# Side-chain requirements of an antibody Fv modelled against a DUF6894 protein

A loop glutamate, next in sequence to an arginine and an aspartate, marks the site studied here on a DUF6894 domain-containing protein from Alphaproteobacteria. Nearby helix and strand residues supply a hydrophobic surface. Nothing here is measured: all structures and binding effects are computational predictions.

Target sequence: MPHYHFNVHDGASTLDREGMFLADISAARRQAMLLAGALLEADTDKQRDGRPWLMEVTNQAGEALFRLDFKLTTNAFGPSAL

Starting Fv: VH: QVQLTESGPGLVAPSQSLSITCTVSGFRLARYRVHWVRQPPGKGLEWLVVIWAFGVTMYNSALKSRLSISKDNSKSQVFLKMNSLQTDDTAMYYCARSGGDYYWGQGTTLTVSS VL: DIELTQSPATLSVTPGDSVSLSCRASQSVSENLHWYQQKSHESPRLLIKYATELVSGIPSRFSGSGSGTDFTLSINSVETEDFGMYFCQQQYSYPYTFGGGTKLEIK

Backbone model:
């Protein structure tokens, strides 16, 4: 069963040492989408700053298989602009 | 040596909130996943939540509305909060590290009683 | 949620007997099925990971088999320290779930 690592780069790099054993790359893409969604839902302050982040998914050998790139651009006018 | 130690209030009244701390040593919390699992007296194990090394959290969906997990990597601590406690939340609460070998804390008992 | 059904609920055996414990999943979990031992008043102890992989430090009398929905934990020549509870757990999809357990007790 293939082994996938979900590494995150958002100004700092965090390597996923444990990984997950998943049936195939389609399952790995689905898992990456779930993790990204949960991360973005929980960490709205990073998204408000407009900082880019990415998730790079590798196999056990460290070979990059795919990546998700995400940047949320927010309105520059906050409550104080009113 | 890898160690995990849970600490919590022991006894709590219904409708109150729980806060339990898992203090870890022998590994860096920024590099490993930590899980919470509970076990009611004389019953089986129920997985609650995981926090990943980079901070993403995945919850047991049945409990998600009442659970919150966070961590402080610099203090080597993971925090579990649970709101709206009821008597059936009475259980032993464990934290556990995955990744390679699994390591479990000794657990802390929570009793929810008037 | 993926339900894990363990059988039998209780096994009564004499030291030296060989036994098999069953875990059945409500849908395929591939090989993401793990076995734990829990003795009275202790934390769970991982025995087998990924259905068949013996954890370092666990005696070789323990073995696991199966994939998909049907899994077996086998203990060849039960020793007195083996009595206690045994749980299976799936880590195929969130939420992770445990079986109800099998109690291994002295006859």
């Amino acid at each position: 069963m293939p082994h996938y690592h979900f590494n995150v780069h958002d100004g700092a790099s965090t390597l996923d040492r444990e990984g997950m054993f998943l049936a195939d790359i389609s399952a790995a893409r689905r898992q990456a989408m779930l993790l990204a969604g949960a991360l973005l839902e929980a960490d709205t302050d990073k998204q408000r700053d407009g900082r880019p982040w990415l998730m790079e998914v590798t196999n056990q050998a460290g070979e990059a298989l795919f990546r998700l790139d995400f940047k949320l651009t927010t309105n520059a006018f906050g409550p104080s602009a009113l | 040596q890898v160690q995990l130690t849970e600490s919590g209030p022991g006894l709590v009244a219904p409708s109150q909130s729980l806060s339990i701390t898992c203090t870890v040593s022998g590994f860096r919390l920024a590099r490993y996943r930590v899980h919470w699992v509970r076990q009611p007296p004389g019953k089986g194990l129920e997985w609650l939540v995981v926090i990943w090394a980079f901070g993403v959290t995945m919850y047991n969906s049945a409990l998600k509305s009442r659970l919150s997990i966070s961590k402080d990597n610099s203090k080597s601590q993971v925090f579990l909060k649970m709101n709206s406690l009821q008597t059936d939340d009475t259980a032993m609460y464990y934290c556990a590290r995955s990744g390679g070998d699994y390591y479990w804390g000794q657990g802390t008992t929570l009793t929810v009683s008037s | 949620d993926i339900e894990l059904t363990q059988s039998p609920a209780t096994l009564s055996v004499t030291p030296g007997d060989s036994v098999s414990l069953s875990c059945r999943a409500s849908q395929s979990v591939s090989e993401n099925l793990h076995w734990y031992q829990q003795k009275s008043h202790e934390s769970p102890r991982l025995l087998i990971k990924y259905a068949t992989e013996l954890v370092s430090g666990i005696p070789s009398r323990f073995s696991g088999s199966g994939s998909g929905t049907d899994f077996t934990l086998s203990i060849n020549s039960v020793e007195t320290e083996d009595f206690g509870m045994y749980f299976c757990q799936q880590q195929y999809s969130y939420p992770y779930t445990f079986g109800g357990g099998t109690k291994l007790e002295i006859k």

Binder residues are labelled VH or VL, and unlabelled residues are the target's. Numbering is sequential along each chain and follows no antibody scheme. Each mutant is built from, and compared with, the best design so far.

## 1. VH 54, VH 58 and VL 94

The first mutant combines VH Phe54→Trp, VH Met58→Ala and VL Tyr94→Leu. In CDR-H2, VH Phe54 rests on Val8 and Thr14 while VH Met58 grazes Ala38; VL Tyr94, in CDR-L3, brushes Gln31. The combination is predicted to be severely damaging, and the starting design stays. No reliable complex emerges, so the cause cannot be located.

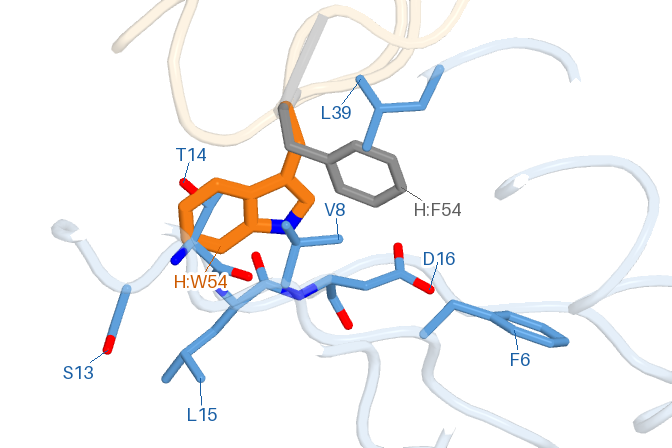
VH Phe54→Trp near Val8 and Thr14, overlaid on the earlier pose, with the old side chain gray, the new one orange and target residues blue. The close-ups each come from a single predicted structure, whose polar contacts are dashed; the description keeps to bonds found in a majority of the models.

## 2. VH 33 and VL 32

VH Arg33→His accompanies VL Asn32→Met. The CDR-H1 arginine forms salt bridges with Asp16 and Glu18 and hydrogen-bonds to the Gly19 backbone; the CDR-L1 asparagine contacts Met1 and bonds to the Phe21 backbone. The modelled interaction gets much weaker, and its geometry becomes uncertain. Histidine, shorter and mostly neutral, probably cannot bridge the acids.

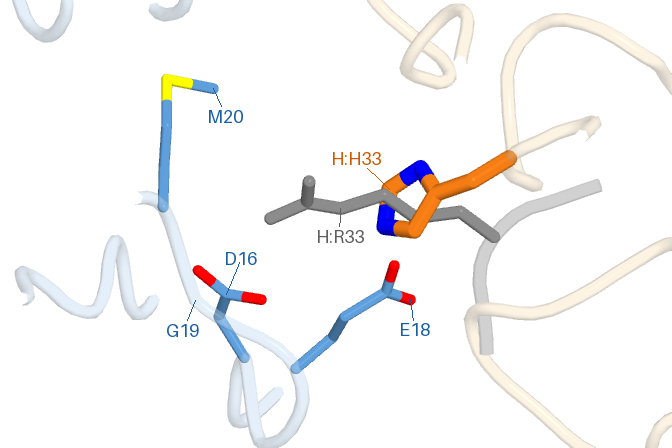
VH Arg33→His beside Asp16, Glu18 and Gly19.

## 3. VH 52 and VH 54

VH Trp52→Phe and VH Phe54→Ile alter side chains that cover Phe6, Met20 and Leu35, and Val8 and Thr14, respectively. Together they are predicted to weaken binding sharply, leaving no dependable placement. The smaller residues may underfill this hydrophobic surface.

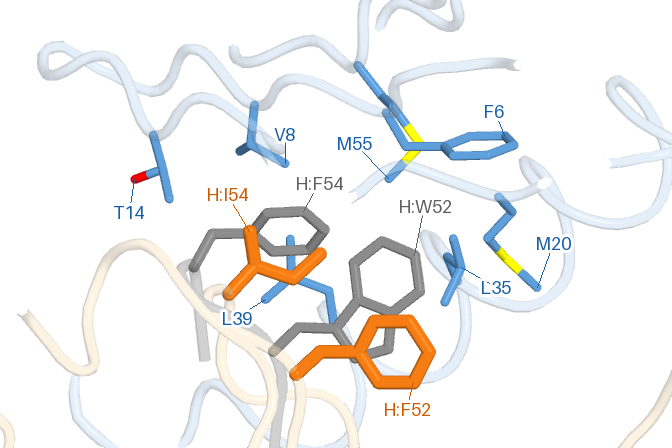
VH Trp52→Phe and VH Phe54→Ile near Phe6, Val8, Met20 and Leu35.

## 4. VH 33, VL 50 and VL 94

Here VH Arg33→Asn joins VL Tyr50→Asp and VL Tyr94→Trp. The original residues respectively pair with Asp16 and Glu18, lie against Phe21 from CDR-L2, and skim Gln31. This mutant is predicted to be highly damaging and cannot be placed with confidence. Losing the salt bridges and putting a charge beside Phe21 could both contribute.

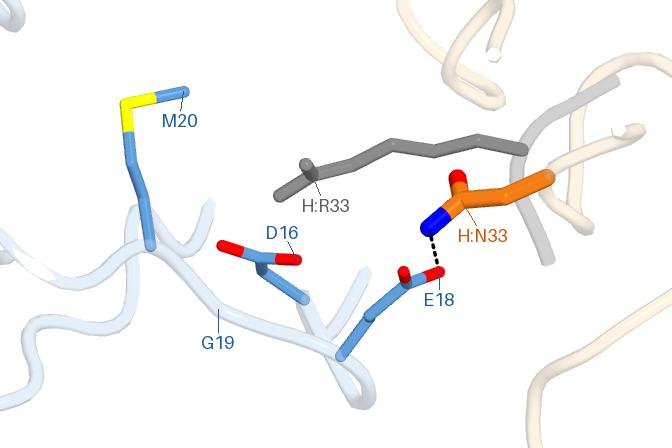
VH Arg33→Asn beside Asp16, Glu18 and Gly19.

## 5. VH 31 and VH 54

VH Arg31→His replaces a positive residue lying against the equally positive Arg17, and VH Phe54→Trp enlarges the ring on Val8 and Thr14. The pair is predicted to strengthen binding and becomes the best design so far.

VH His31 keeps the Arg17 contact and makes a backbone hydrogen bond with Glu18, while VH Trp54 also reaches Phe6, Leu35 and Leu39. Elsewhere, VH Lys64 pairs with Glu41 and VH Arg33 loses its Asp16 bridge. Reduced repulsion and wider packing are both plausible explanations.

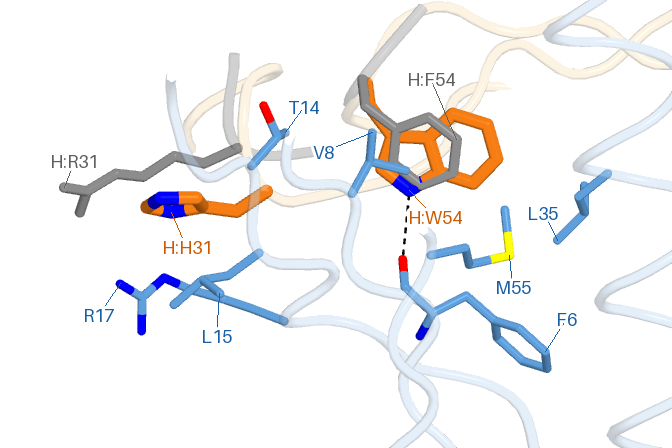
VH Arg31→His and VH Phe54→Trp with Arg17, Phe6, Val8 and Leu35.

## 6. VL 30 and VL 92

VL Ser30→Leu and VL Tyr92→Trp enlarge residues that only graze Ala23 and Arg30, respectively. The modelled interaction gets weaker, and neither is kept. The leucine settles against Ala23, the tryptophan brushes Leu22, and VH Arg33 regains Asp16; these contacts do not explain the decline.

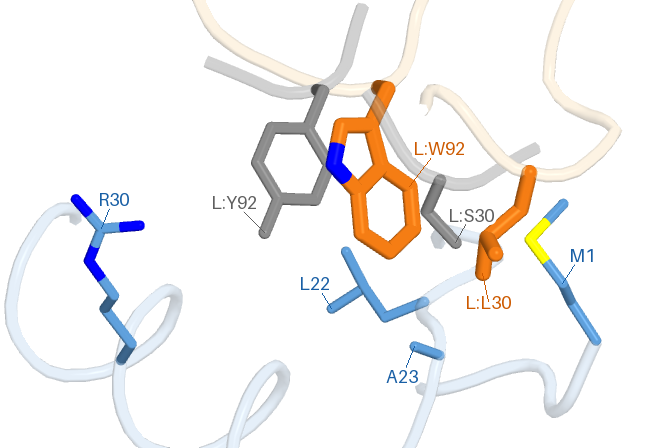
VL Ser30→Leu and VL Tyr92→Trp near Leu22, Ala23 and Arg30.

## 7. VH 30, VH 54 and VH 56

This mutant carries VH Ala30→Ser, VH Trp54→Phe and VH Val56→Gly. The alanine skims Thr14 and Leu15, the tryptophan spans Phe6, Val8, Thr14, Leu35 and Leu39, and the valine meets Ala38 and Leu39. The set is predicted to be advantageous, and all three are carried forward.

VH Phe54 trades Phe6 for Met55, while VH Ser30 and VH Gly56 make only faint contact. VH Arg33 bridges Asp16 again, and VL Ser30 and VL Tyr92 reach Met1, although some CDR-H1 contacts with Glu18 disappear. A less bulky CDR-H2 may let the Fv reseat.

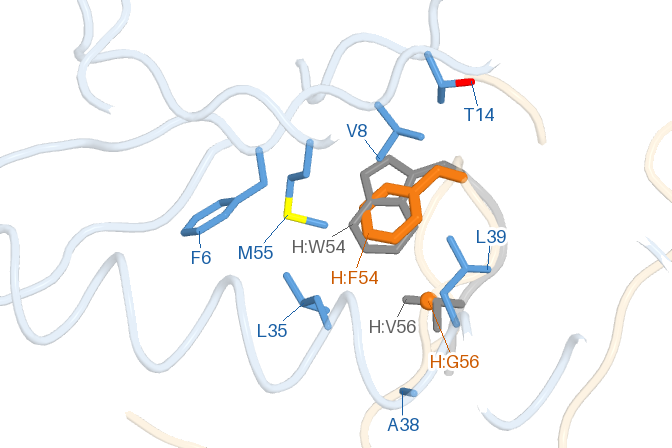
VH Trp54→Phe and VH Val56→Gly near Val8, Leu35, Leu39 and Met55.

## 8. VH 55 and VL 94

VH Gly55→Leu adds a side chain where the loop grazes Leu39, and VL Tyr94→Asn removes a ring now resting on Met20 and Gln31. Predicted binding weakens greatly, with no trustworthy arrangement of the partners. The loop may need glycine's flexibility, or Met20 its aromatic cover.

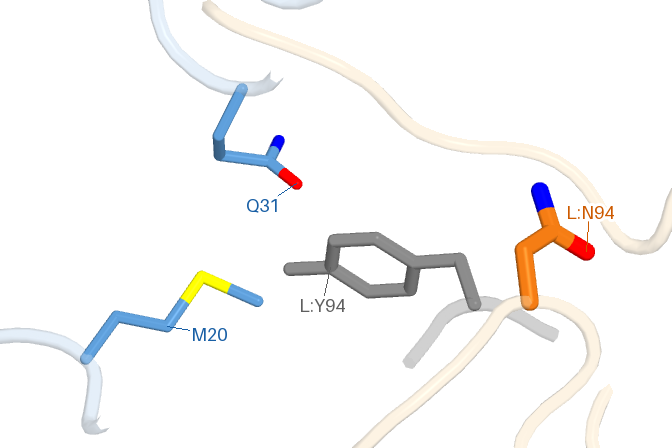
VL Tyr94→Asn near Met20 and Gln31, overlaid on the earlier pose.

## 9. VH 33 and VL 96

VH Arg33→Gln alters the partner of Asp16 and Glu18, and VL Tyr96→Met a CDR-L3 residue just reaching Met20. The result is predicted to be very damaging, and the orientation is unresolved. Glutamine can donate hydrogen bonds but lacks the charge these acids probably require.

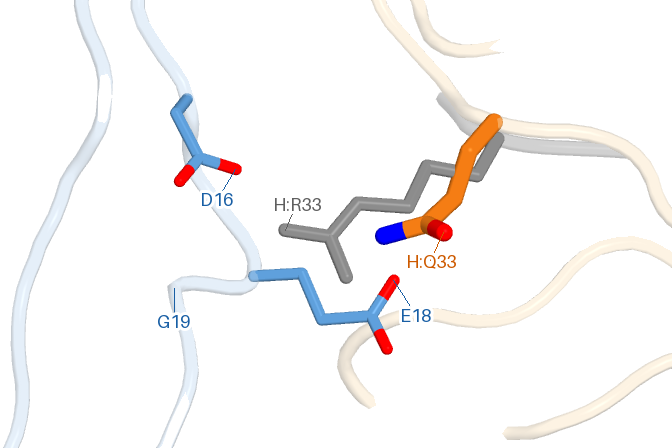
VH Arg33→Gln near Asp16, Glu18 and Gly19, overlaid on the earlier pose.

## 10. VH 52 and VH 58

VH Trp52→Lys is paired with VH Met58→Trp. The existing tryptophan covers Phe6, Asp16, Met20 and Leu35, and the methionine lies on helical Leu34 and Leu35. The modelled interaction gets far weaker and lacks a settled geometry. Lysine probably suits this largely nonpolar patch poorly, and the new ring may crowd the helix.

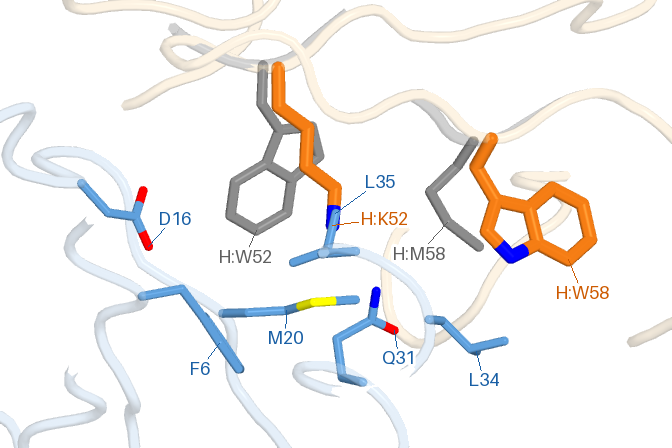
VH Trp52→Lys and VH Met58→Trp near Phe6, Met20, Leu34 and Leu35, overlaid on the earlier pose.

## 11. VH 33 and VH 52

VH Arg33→Ala and VH Trp52→Lys change the residues facing the acidic loop and the Phe6, Met20 and Leu35 patch. They are predicted to weaken binding drastically, and no credible complex forms. Lysine near Asp16 apparently cannot compensate for losing both arginine and ring.

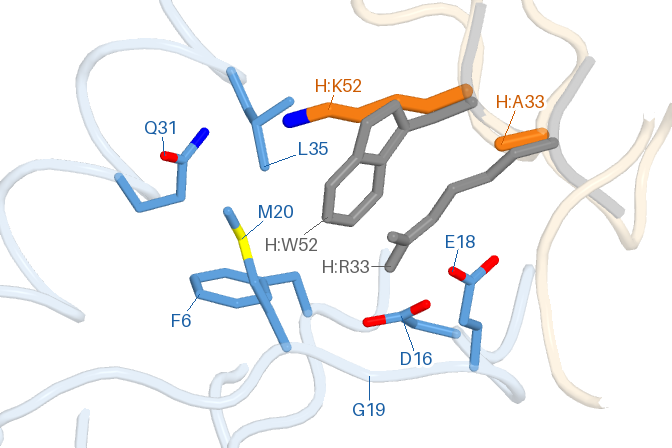
VH Arg33→Ala and VH Trp52→Lys near Asp16, Glu18, Met20 and Leu35, overlaid on the earlier pose.

## 12. VL 30, VL 92 and VL 96

VL Ser30→Lys and VL Tyr92→Phe replace residues contacting Met1, while VL Tyr96→Pro replaces one brushing Met20. The trio is predicted to be strongly damaging. The phenylalanine meets Met1 and Phe21, but the lysine only grazes them and the proline has no steady contact. VL Tyr50 leaves Phe21, VL Tyr94 leaves Gln31 and VH Met58 leaves Leu34, suggesting a shifted interface, perhaps because proline reshapes CDR-L3.

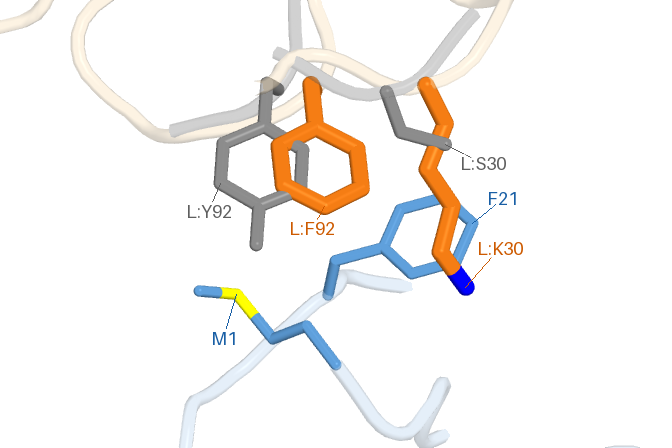
VL Ser30→Lys and VL Tyr92→Phe near Met1 and Phe21, with the old binder overlaid on the new pose.

## 13. VH 54 and VH 98

VH Phe54→Trp returns alongside VH Ser98→Arg. The phenylalanine covers Val8, Thr14, Leu35, Leu39 and Met55; the CDR-H3 serine hydrogen-bonds to Glu18. The modelled interaction gets weaker, so both are dropped.

The tryptophan preserves that packing and bonds to the Phe6 backbone, but the arginine hardly reaches Glu18, and VL Ser30 and VL Tyr92 leave Met1. Despite its complementary charge, arginine may be too long to replace the serine's bond.

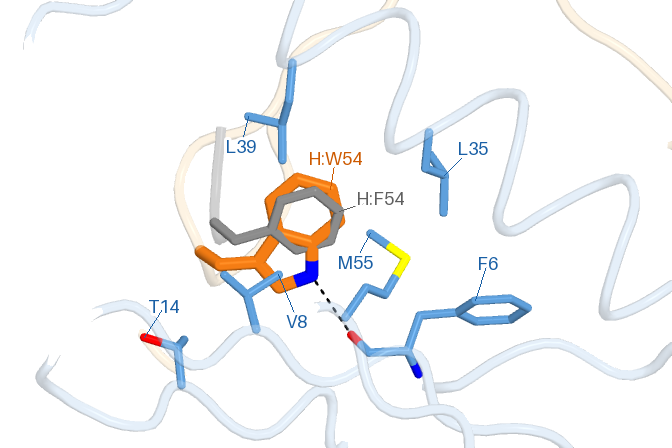
VH Phe54→Trp among Phe6, Val8, Thr14, Leu35, Leu39 and Met55.

## 14. VH 98 and VL 50

VH Ser98→Asn and VL Tyr50→Gln affect the hydrogen bond to Glu18 and the aromatic contact with Phe21. A large weakening of binding is predicted. The asparagine merely brushes Glu18, and the glutamine still meets Phe21 but without a ring. Those losses seemingly outweigh new VL Asn32 contacts with Met1 and Phe21.

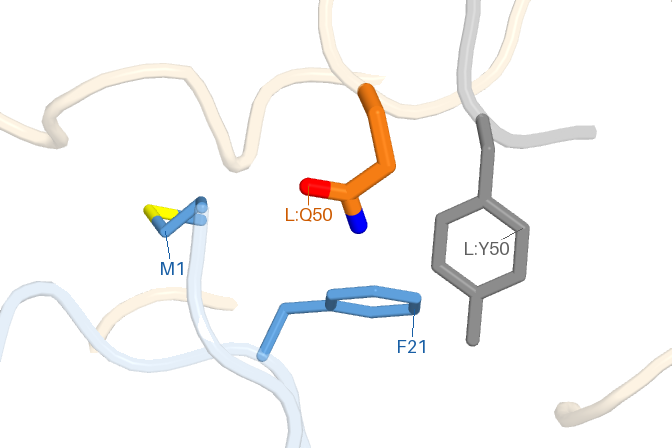
VL Tyr50→Gln near Met1 and Phe21.

## 15. VH 31 and VH 98

VH His31→Asp replaces a hydrogen-bond partner of Arg17, and VH Ser98→Lys one of Glu18. This pairing is predicted to be damaging and is not retained. The aspartate forms a salt bridge with Arg17, but the lysine scarcely contacts Glu18, and some packing on Met1 and Met55 is lost. The missing serine bond is again a likely cost.

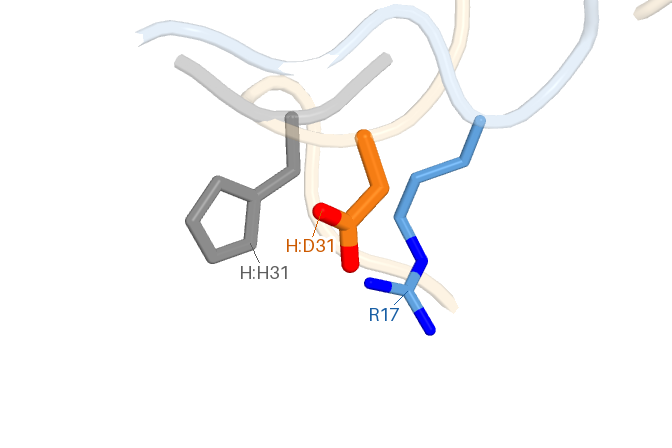
VH His31→Asp beside Arg17.

## 16. VH 33 and VL 94

VH Arg33→Tyr puts a ring in place of the charge facing Asp16 and Glu18, while VL Tyr94→Phe removes a hydroxyl near Met20 and Gln31. The modelled interaction gets markedly weaker, with no convincing placement. The lost salt bridges seem the likelier cause, though the hydroxyl may also matter.

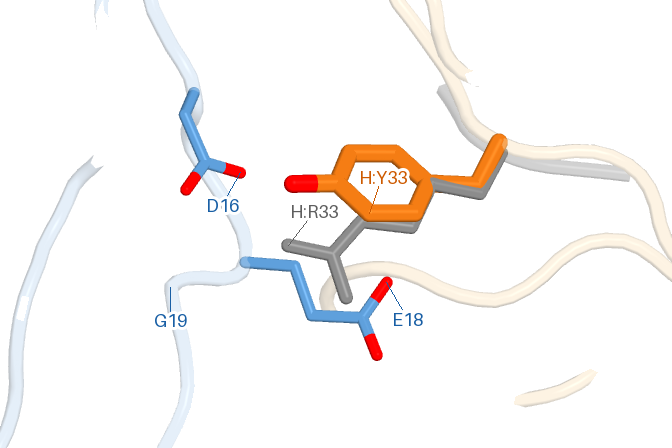
VH Arg33→Tyr near Asp16, Glu18 and Gly19, overlaid on the earlier pose.

## 17. VH 31 and VL 32

VH His31→Asp, at the Arg17 contact, now accompanies VL Asn32→Leu, where the asparagine only skims Phe21. These replacements are predicted to be advantageous, giving a new best design so far.

The aspartate bridges to Arg17, and the leucine nestles against Met1 and Phe21, although VH Arg28 now approaches the like-charged Arg17. Matching charge and hydrophobicity could each help. The contrast with mutant 15 suggests that its loss came from VH Lys98.

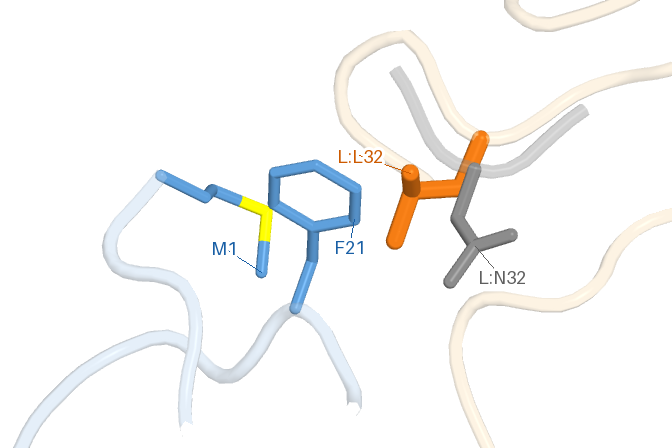
VL Asn32→Leu against Met1 and Phe21.

## 18. VH 53, VH 55 and VH 58

VH Ala53→His, VH Gly55→Trp and VH Met58→Phe all add bulk to CDR-H2. The alanine grazes Thr14, the glycine grazes Leu39, and the methionine lies on Leu34 and Leu35. The mutant is predicted to weaken binding substantially and is set aside.

The histidine bonds to the Leu15 and Asp16 backbones, the tryptophan brushes Ala42, and the phenylalanine retains both leucines, while VH Trp52 loses Asp16. These contacts hardly explain so large a decline; loop strain is one possibility.

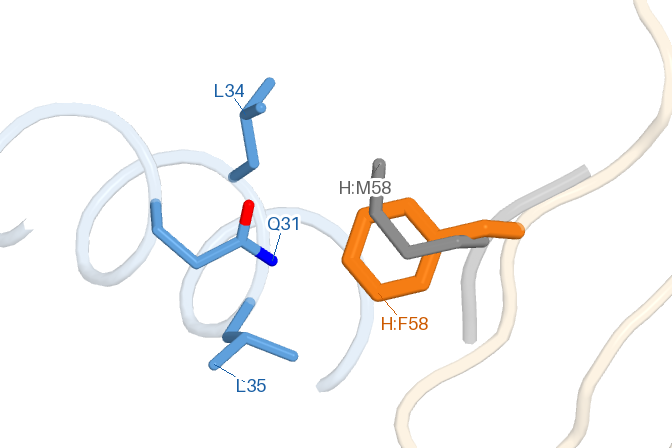
VH Met58→Phe near Gln31, Leu34 and Leu35.

## What the target asks of a binder

Mutant 17 is the best overall, with a confidently modelled interface and predicted binding far stronger than at the start. Its net replacements are VH Ala30→Ser, VH Arg31→Asp, VH Val56→Gly and VL Asn32→Leu.

Final Fv: VH: QVQLTESGPGLVAPSQSLSITCTVSGFRLSDYRVHWVRQPPGKGLEWLVVIWAFGGTMYNSALKSRLSISKDNSKSQVFLKMNSLQTDDTAMYYCARSGGDYYWGQGTTLTVSS VL: DIELTQSPATLSVTPGDSVSLSCRASQSVSELLHWYQQKSHESPRLLIKYATELVSGIPSRFSGSGSGTDFTLSINSVETEDFGMYFCQQQYSYPYTFGGGTKLEIK

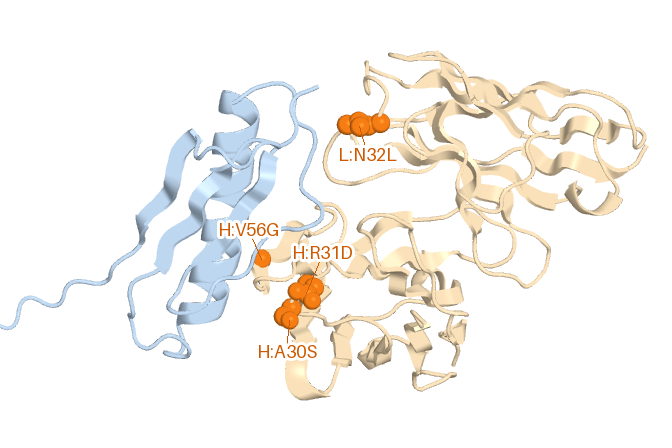
The final complex, with the target pale blue, the binder pale orange and side chains differing from the start as orange spheres.

Because replacements always come in groups, the preferences of individual positions remain inferences. At the charged loop, the predictions favor arginine at VH 33 for Asp16 and Glu18, and a small hydrogen-bonding serine at VH 98, beside the VH Gly99 backbone that also engages Glu18. Opposite Arg17, they favor aspartate at VH 31 over a like charge.

On the hydrophobic surface, they favor tryptophan at VH 52, an aromatic ring at VH 54 (phenylalanine in the best design) and flexible methionine at VH 58, with small residues at VH 53, 55 and 56. Around Met1, Met20 and Phe21, they favor leucine at VL 32, serine at VL 30 and tyrosines at VL 50, 92, 94 and 96.

The changes to avoid, according to these predictions, are removing VH Arg33 or VH Trp52, lengthening VH Ser98 even with a complementary charge, crowding CDR-H2, and replacing the VL tyrosines.